The target was the S-protein homolog from Handroanthus impetiginosus.

Target sequence: MAHILKKSVLFFLLYQFFFLQPMAKKCFLTDRFEVHVLNALPPNSPPLFAHCASGDDDLGNRTLSYPNQEFHWSFCESILHNTFFFCTLSWGPKHTYLIAYKSGWNSKCPSFVCTFAAKTDGIYFSGEIPVALKKVINW

Starting minibinder sequence: DDEKKKKKFENILEFMLAIIAQLMNKNNGGGSNGGDTDDQDTDDFIKELIKYAKKMLEKYEDKSKKAKELEEELEEFDAKFIRR

Folding the sequences together gives this model.
């Protein structure tokens, strides 16, 4: 009786642990990508403002006030290969626009993570983990 | 619901068109003024925005008055972009 009750409690606890955990997000038939936008500006800089969207999703206005602050999102590549994300970035008087993801960027982001970092002289990009930033846009 | 989805769609289109307008004004004033990157050129970015805005409108059935206005604006930008 006590041995059977201990097994039942253990099974219940394992059930809670394994079945109530959120399942890892996976895409049907396509790859999952993640895009990061990072404030890599010096301390005491003006805030970095970002607004990113696609044809289906408006990610809203984001304010990154401090060094190393970031936001990110993930999505499944479209089966029809028509995924497109774009952003506006503003830092004080500086403004730019970027393609944040476009279908076919397996080649640019072989890690499935695309990282954009705003620095004082422009926007830097890495498609690798660990991150290896290269400048892609002047302010 | 359908009305919220249509409004979100129109808001994204307005955002795309505002960017196109800003970038086309900069190009009119600056001539060839791309960034010094090997990945992004301003004309290519405008081209991609026009392309994807058209795709959004092609999928929009029973266009509202606002969506028809945005479509006309996009066609004007497209024509102006081609003439440059």

All structures and effects on binding described here were predicted by computer, and none was measured in the laboratory.

The first mutant, I19F, was computed to be strongly unfavorable. In the starting design, Ile19 on the binder's first helix rested against the target's Phe86, Thr88 and Tyr97. With phenylalanine there, the binder could no longer be placed reliably on the target. Both side chains are hydrophobic, so the likely problem was shape: a broad, rigid ring may not fit where the compact isoleucine did. Ile19 was kept.

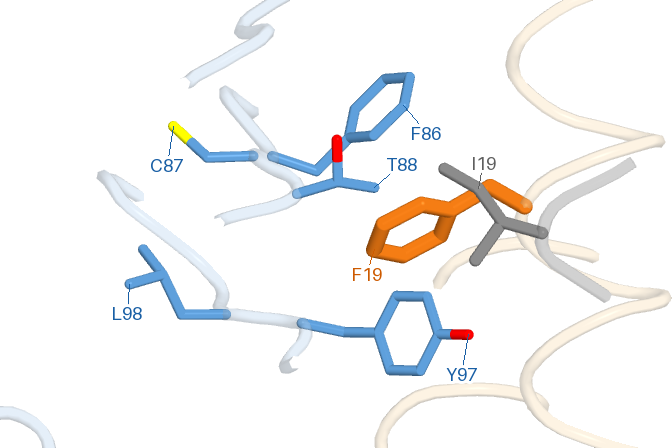
The I19F site near target Phe86, Thr88 and Tyr97, with the old side chain in gray, the new one in orange and target residues in blue. Here and below, any dashes link polar atoms that lie close in one sampled model; the text counts only contacts that most of the models share.

Y52W was computed to be neutral. Tyr52, on the binder's second helix, lay against the target's Asn82 and Phe84. Tryptophan preserved that packing and also reached Thr83. There was apparently room for a larger ring but little to gain from it, and the starting sequence remained the best design so far.

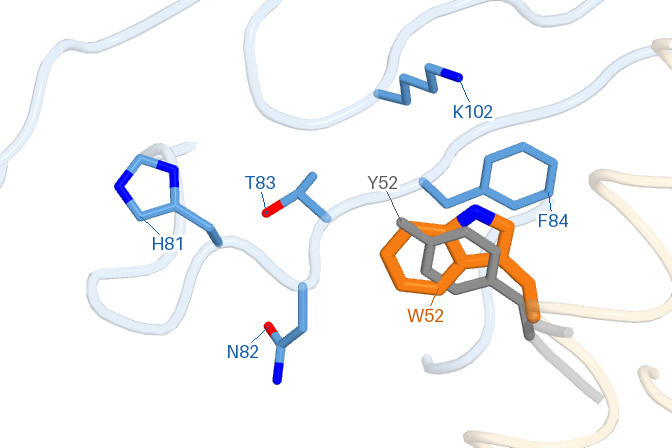
Y52W beside target Asn82, Thr83 and Phe84.

The prediction for K26Q+T37S also showed essentially no change. Neither lysine nor glutamine at position 26, on the first helix, made lasting contact with the target. Thr37, in the binder's loop, had leaned on target Val136, and serine, which lacks its methyl group, did not. That contact seemed to contribute little, and neither mutation was adopted.

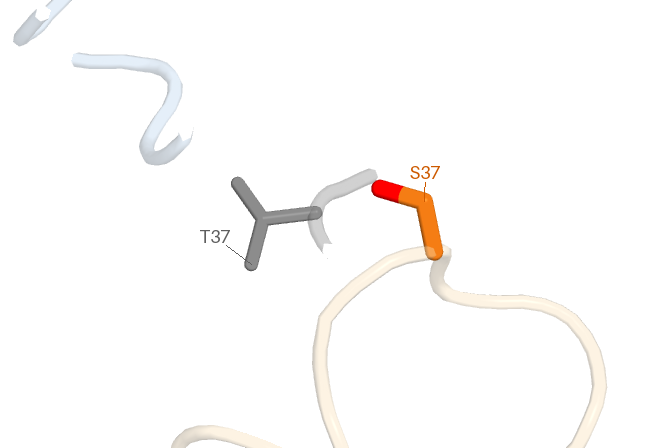
T37S, with the old binder overlaid on the new pose and no target residue near enough to draw.

F15V+D36N was computed to be highly unfavorable and was dropped. Phe15, on the first helix, had covered the target's His51, Ala53, Phe86 and Thr88, whereas Asp36 in the loop only grazed target Lys135. The mutant had no dependable binding pose. Valine is too short to span the same surface as a phenyl ring, which made it the likelier cause, although the two mutations were not separated.

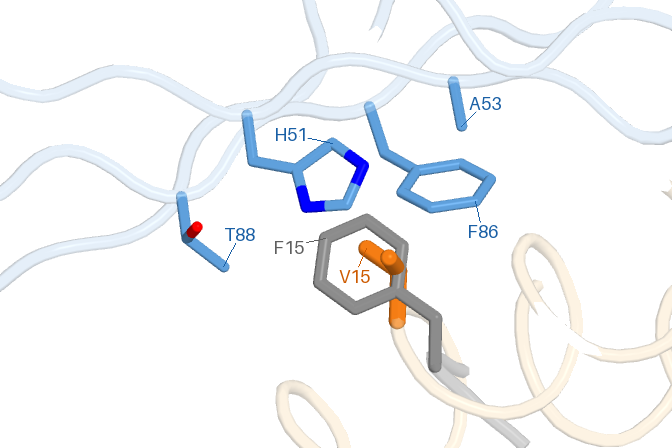
F15V with target His51, Ala53, Phe86 and Thr88.

For I12K, the computed effect was again severely unfavorable. Ile12, on the first helix, had packed along the target loop at Gly55, Asp57 and Asp58. A lysine might seem a natural partner for those aspartates, yet the prediction failed to settle on a pose. Perhaps the position needed close nonpolar packing more than charge, since even acidic residues offer backbone and carbon atoms to lean on. Isoleucine stayed.

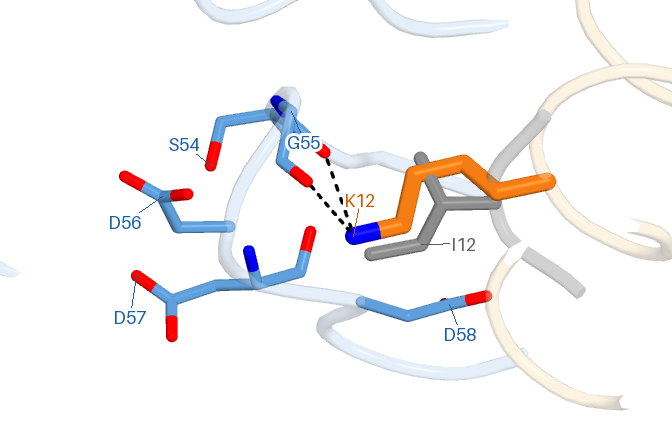
I12K next to the target loop from Ser54 to Asp58.

L49F was computed to be favorable and became the best design so far. Leu49, on the second helix, had touched target Phe84 and Phe86, while the new ring concentrated on Phe86. Elsewhere, binder Gln40 gained packing against Ile99 and a backbone-to-backbone hydrogen bond with Val136, and binder Ile12 reached Asp56. Binder Phe45 lost touch with Ile99, as did binder Tyr52 with Asn82. The benefit may have come both from pairing aromatic rings and from the way the binder's loop settled against the target's strands.

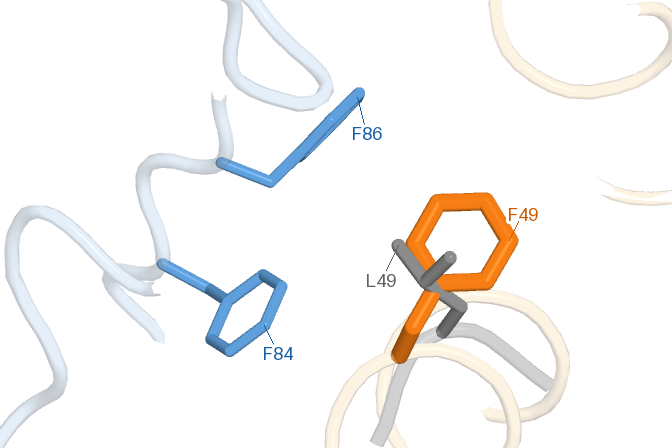
L49F facing target Phe84 and Phe86.

Added to that design, D43K+E48D was computed to be unfavorable. Both sites were on the second helix, where position 43 had no stable target contact before or after. Asp48 did what Glu48 had done, packing against target Phe84, Ile99 and Lys102 and forming a salt bridge with that lysine. However, binder Gln40 lost its hydrogen bond and packing with Ile99, and Ile12 lost Asp56, despite some added packing elsewhere. The shorter acid or the nearby charge reversal could have disturbed the fit, and both were discarded.

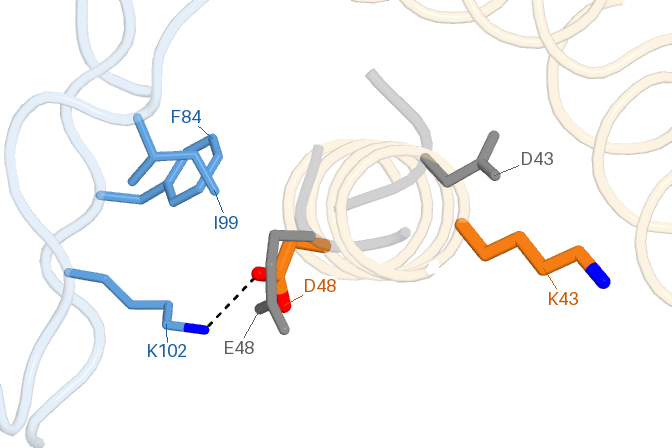
E48D and D43K, shown with target Phe84, Ile99 and Lys102.

A large unfavorable effect was computed for K26R+Y52V. Arg26, like the lysine before it, found no regular partner. In the best design so far, Tyr52 packed against target Gly55 and Phe84 and made a hydrogen bond to the Gly55 backbone, whereas valine retained only Phe84. New salt bridges, from binder Lys8 to target Asp57 and binder Lys59 to target Asp56, did not compensate. Losing the link to Gly55 may have been costly in this particular pose, though it was not tested alone. The pair was rejected.

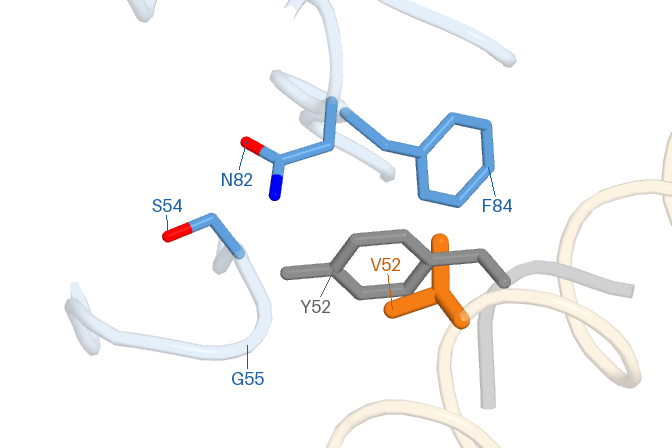
Y52V with target Ser54, Gly55, Asn82 and Phe84.

F9A+D39F came out as unfavorable in the computation and was set aside. Phe9, on the first helix, had only brushed target Gly55, and alanine made no steady contact. In the loop, Asp39 had just skimmed target Lys135 and Val136, while Phe39 nestled among Trp105, Lys108, Phe116, Phe125 and Val136. Meanwhile, neighboring Gln40 lost its backbone hydrogen bond to Val136 and its packing with Ile137. Reaching a new hydrophobic patch may have pulled the loop out of a useful position, though F9A could also have contributed.

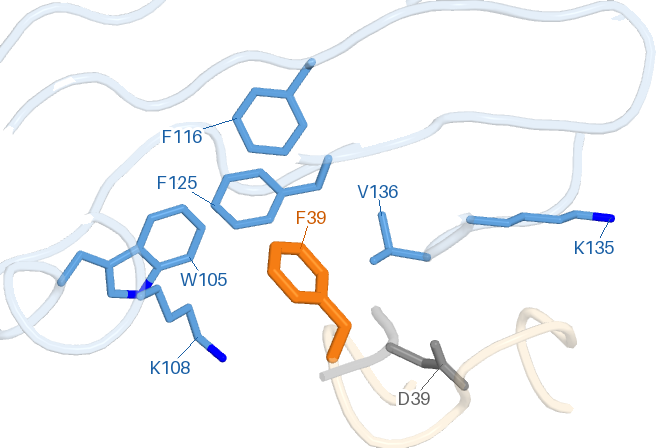
D39F among target Trp105, Lys108, Phe116, Phe125 and Val136.

S32G made no appreciable computed difference. Ser32, in the binder's loop, had only a marginal contact with target Asn138, which disappeared with glycine, while binder Ile12 picked up Ser54. The serine side chain appeared dispensable, but removing it offered no advantage, so it stayed.

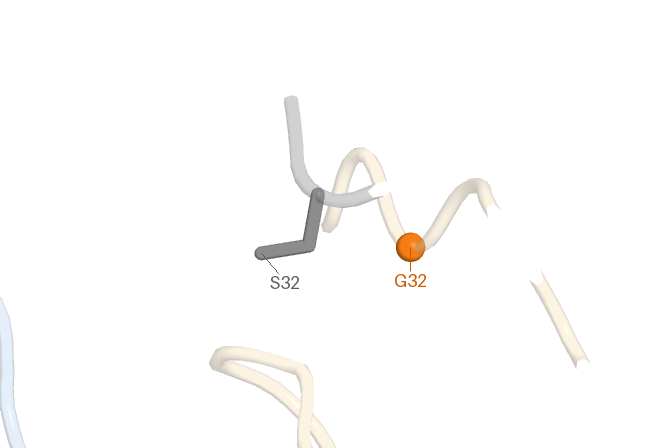
S32G, with the old binder superimposed on the new pose and no target residue close enough to show.

The mutant I12M+Y52M was computed to be very unfavorable. Ile12 had lain along the target loop from Gly55 to Asp58. Met12 kept only Asp58 from that stretch and turned toward Ala53 and Phe86. Met52 held on to Phe84 but lacked the tyrosine's packing and hydrogen bond with Gly55. The backbone hydrogen bonds from binder Lys8 to Asp56 and Gln40 to Val136 also vanished. Both helices thus gave up contact with the same target loop, a plausible reason for the decline, and neither methionine was retained.

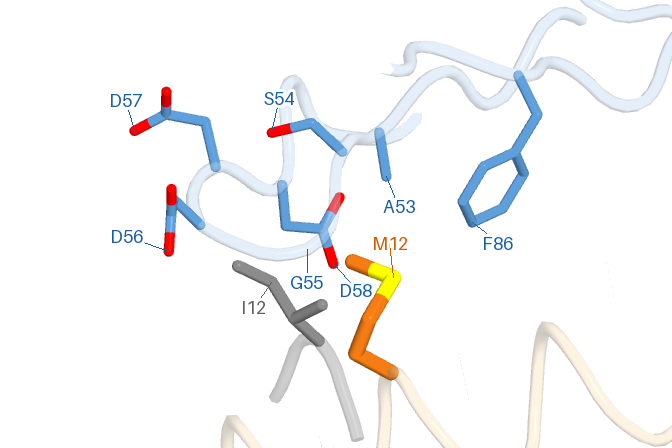
I12M with target Ala53, the Ser54 to Asp58 loop and Phe86.

F15M+Y52F, too, was computed to be strongly unfavorable. Met15 kept the target's His51, Ala53 and Phe86, and exchanged Thr88 for Cys52 and Cys87. Phe52 still packed against Gly55 and Phe84 and added Phe86, but without a hydroxyl it could not form the hydrogen bond to Gly55. Binder Phe45 moved from Phe86 toward Ile99. Extensive hydrophobic contact apparently could not replace the ring at position 15 and the hydroxyl at 52 together, and the pair was not kept.

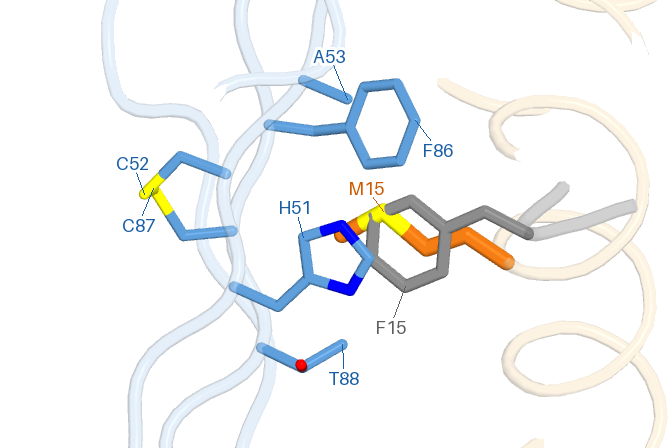
F15M in the F15M+Y52F mutant, with target His51, Cys52, Ala53, Phe86, Cys87 and Thr88.

On its own, F15M was computed to be unfavorable, though less so. Methionine touched target His51 and Phe86 but missed Ala53 and Thr88. The binder shifted, gaining some packing on Phe84 and Phe86 while breaking the hydrogen bonds from its Lys8 to Asp56 and its Gln40 to Ile99. A flat ring at position 15 probably seated the helix better than a flexible chain. The milder loss also suggested that Y52F had added to the preceding penalty. The L49F mutant remained the best design so far.

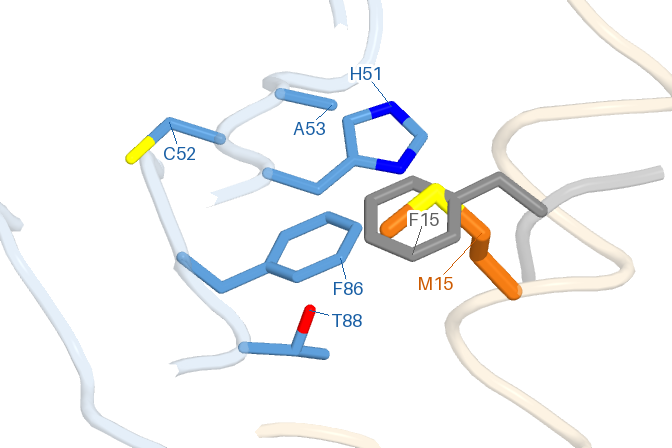
F15M alone, near target His51, Ala53, Phe86 and Thr88.

With F15Y+F45Q, the computed effect was favorable. Tyr15 preserved the ring's packing against target His51, Ala53 and Phe86 and added hydrogen bonds to His51 and Thr88, involving both their side chains and their backbones. On the second helix, Gln45 traded the phenylalanine's packing against Phe86, Tyr97 and Leu98 for a hydrogen bond to the Tyr97 backbone. Binder Met16 and Phe49 now reached Phe84, while binder Gln22 went from hydrogen bonding with Tyr97 to packing against it.

Well-placed polar groups seemed to suit these target strands, although the gain could not be assigned to either mutation alone. Both joined L49F in the new best design so far.

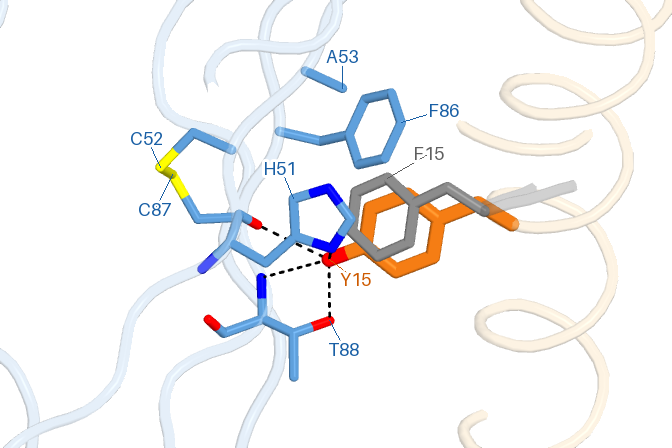
F15Y with target His51, Ala53, Phe86 and Thr88.

On this new background, Y52Q was computed to be neutral. Binder Tyr52 was once more lying against target Asn82 and Phe84, without the hydrogen bond to Gly55. Glutamine kept only Phe84, while binder Lys8 gained a salt bridge to Asp57 and Ile12 regained Asp56. The aromatic ring seemed unnecessary in this pose, but with no improvement the tyrosine stayed.

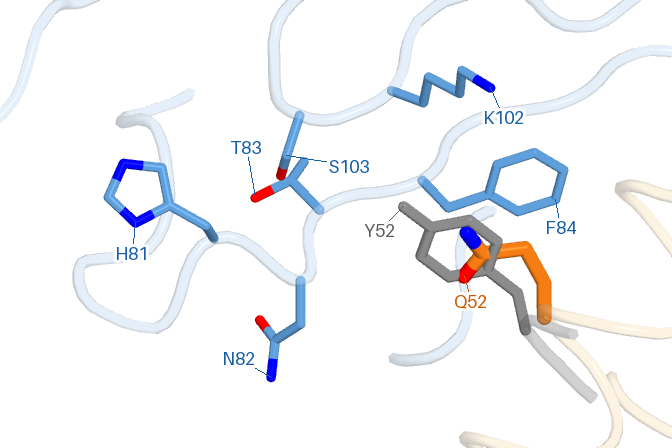
Y52Q near target Asn82, Thr83 and Phe84.

Y52V likewise left the prediction about where it was, and was not carried forward. Valine lost target Asn82 and kept Phe84, with the same gains at binder Lys8 and Ile12. This mutation had earlier been part of a large loss, when the tyrosine it replaced was bonded to Gly55. The contrast suggested that the importance of position 52 depended on how the rest of the binder sat.

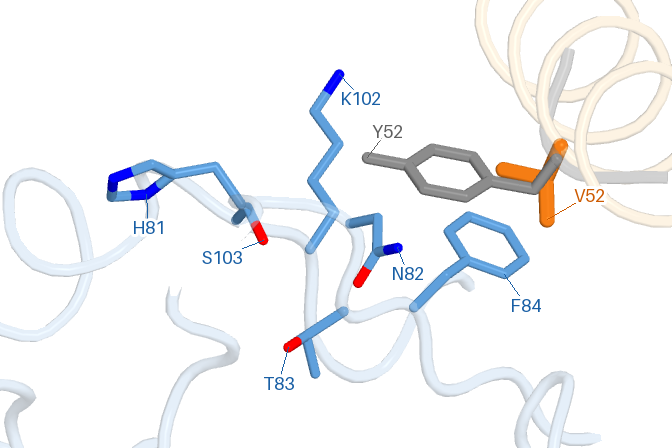
Y52V alongside target Asn82, Thr83 and Phe84.

No clear change was computed for K26R. Binder Lys26 had only glancing contacts with the target's His95, Thr96, Asn138 and Trp139. Arginine made hydrogen bonds to Thr96 and the Trp139 backbone. Such bonds may add little when they must displace water and restrain a long side chain, and the mutation was not taken up.

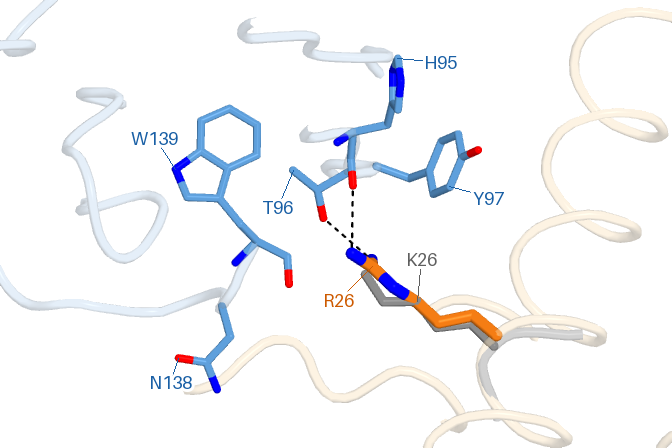
K26R with target His95, Thr96, Asn138 and Trp139.

K4A+K26R was computed to be neutral as well, and was not adopted. Position 4, on the first helix, stayed clear of the target as either lysine or alanine. Arg26 again replaced the lysine's faint contacts with a hydrogen bond to target Thr96, this time without the one to Trp139. Neither site appeared to matter much to the predicted binding.

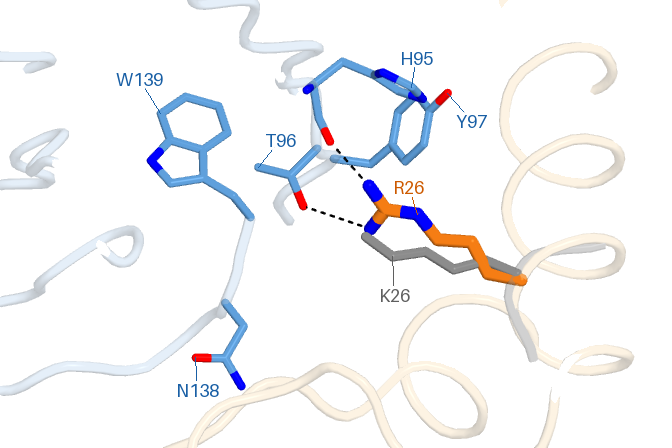
K26R in the K4A+K26R mutant, near target His95, Thr96, Asn138 and Trp139.

The best design overall carried F15Y+F45Q+L49F. It was computed to be favorable relative to the start, and its interface was predicted with confidence.

Final sequence: DDEKKKKKFENILEYMLAIIAQLMNKNNGGGSNGGDTDDQDTDDQIKEFIKYAKKMLEKYEDKSKKAKELEEELEEFDAKFIRR

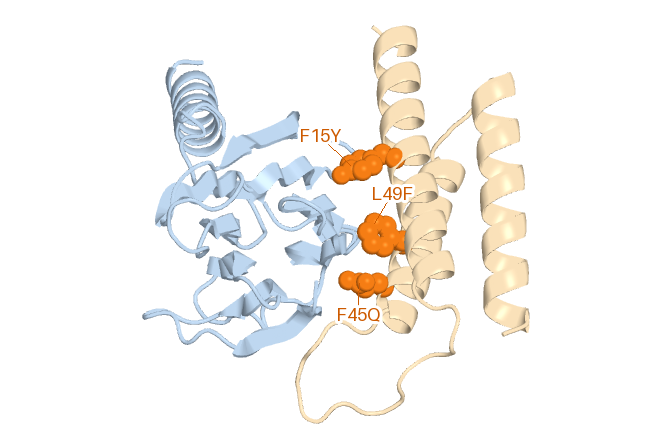
The whole final complex, with the target in pale blue, the binder in pale orange and the side chains that differ from the start as orange spheres.

The predictions favored a binder that covered the target's exposed Phe84, Phe86 and Tyr97 with well-fitted hydrophobic side chains. On the binder, that meant isoleucine at 19 and phenylalanine at 49, supported by Met16 and Leu23, with isoleucine at 12 against the target loop around Gly55. Position 15 did best with an aromatic ring, and the preferred combination was tyrosine there, bonding to target His51 and Thr88, with glutamine at 45, bonding to the Tyr97 backbone. Around this core, the favored design kept binder Gln40 against target Ile99 and Val136, Lys8 bonded to the Asp56 backbone, and Glu48 paired with Lys102.

The predictions argued against lysine at binder position 12, phenylalanine at 19, giving up the ring at 15, and combinations that loosened Gln40. Position 52 tolerated quite different side chains, except in the design where its tyrosine bonded to Gly55, in which every mutant replacing it fared badly. Positions 4, 26, 32 and 37 seemed to matter little, and extra contacts at the margins did not by themselves improve predicted binding.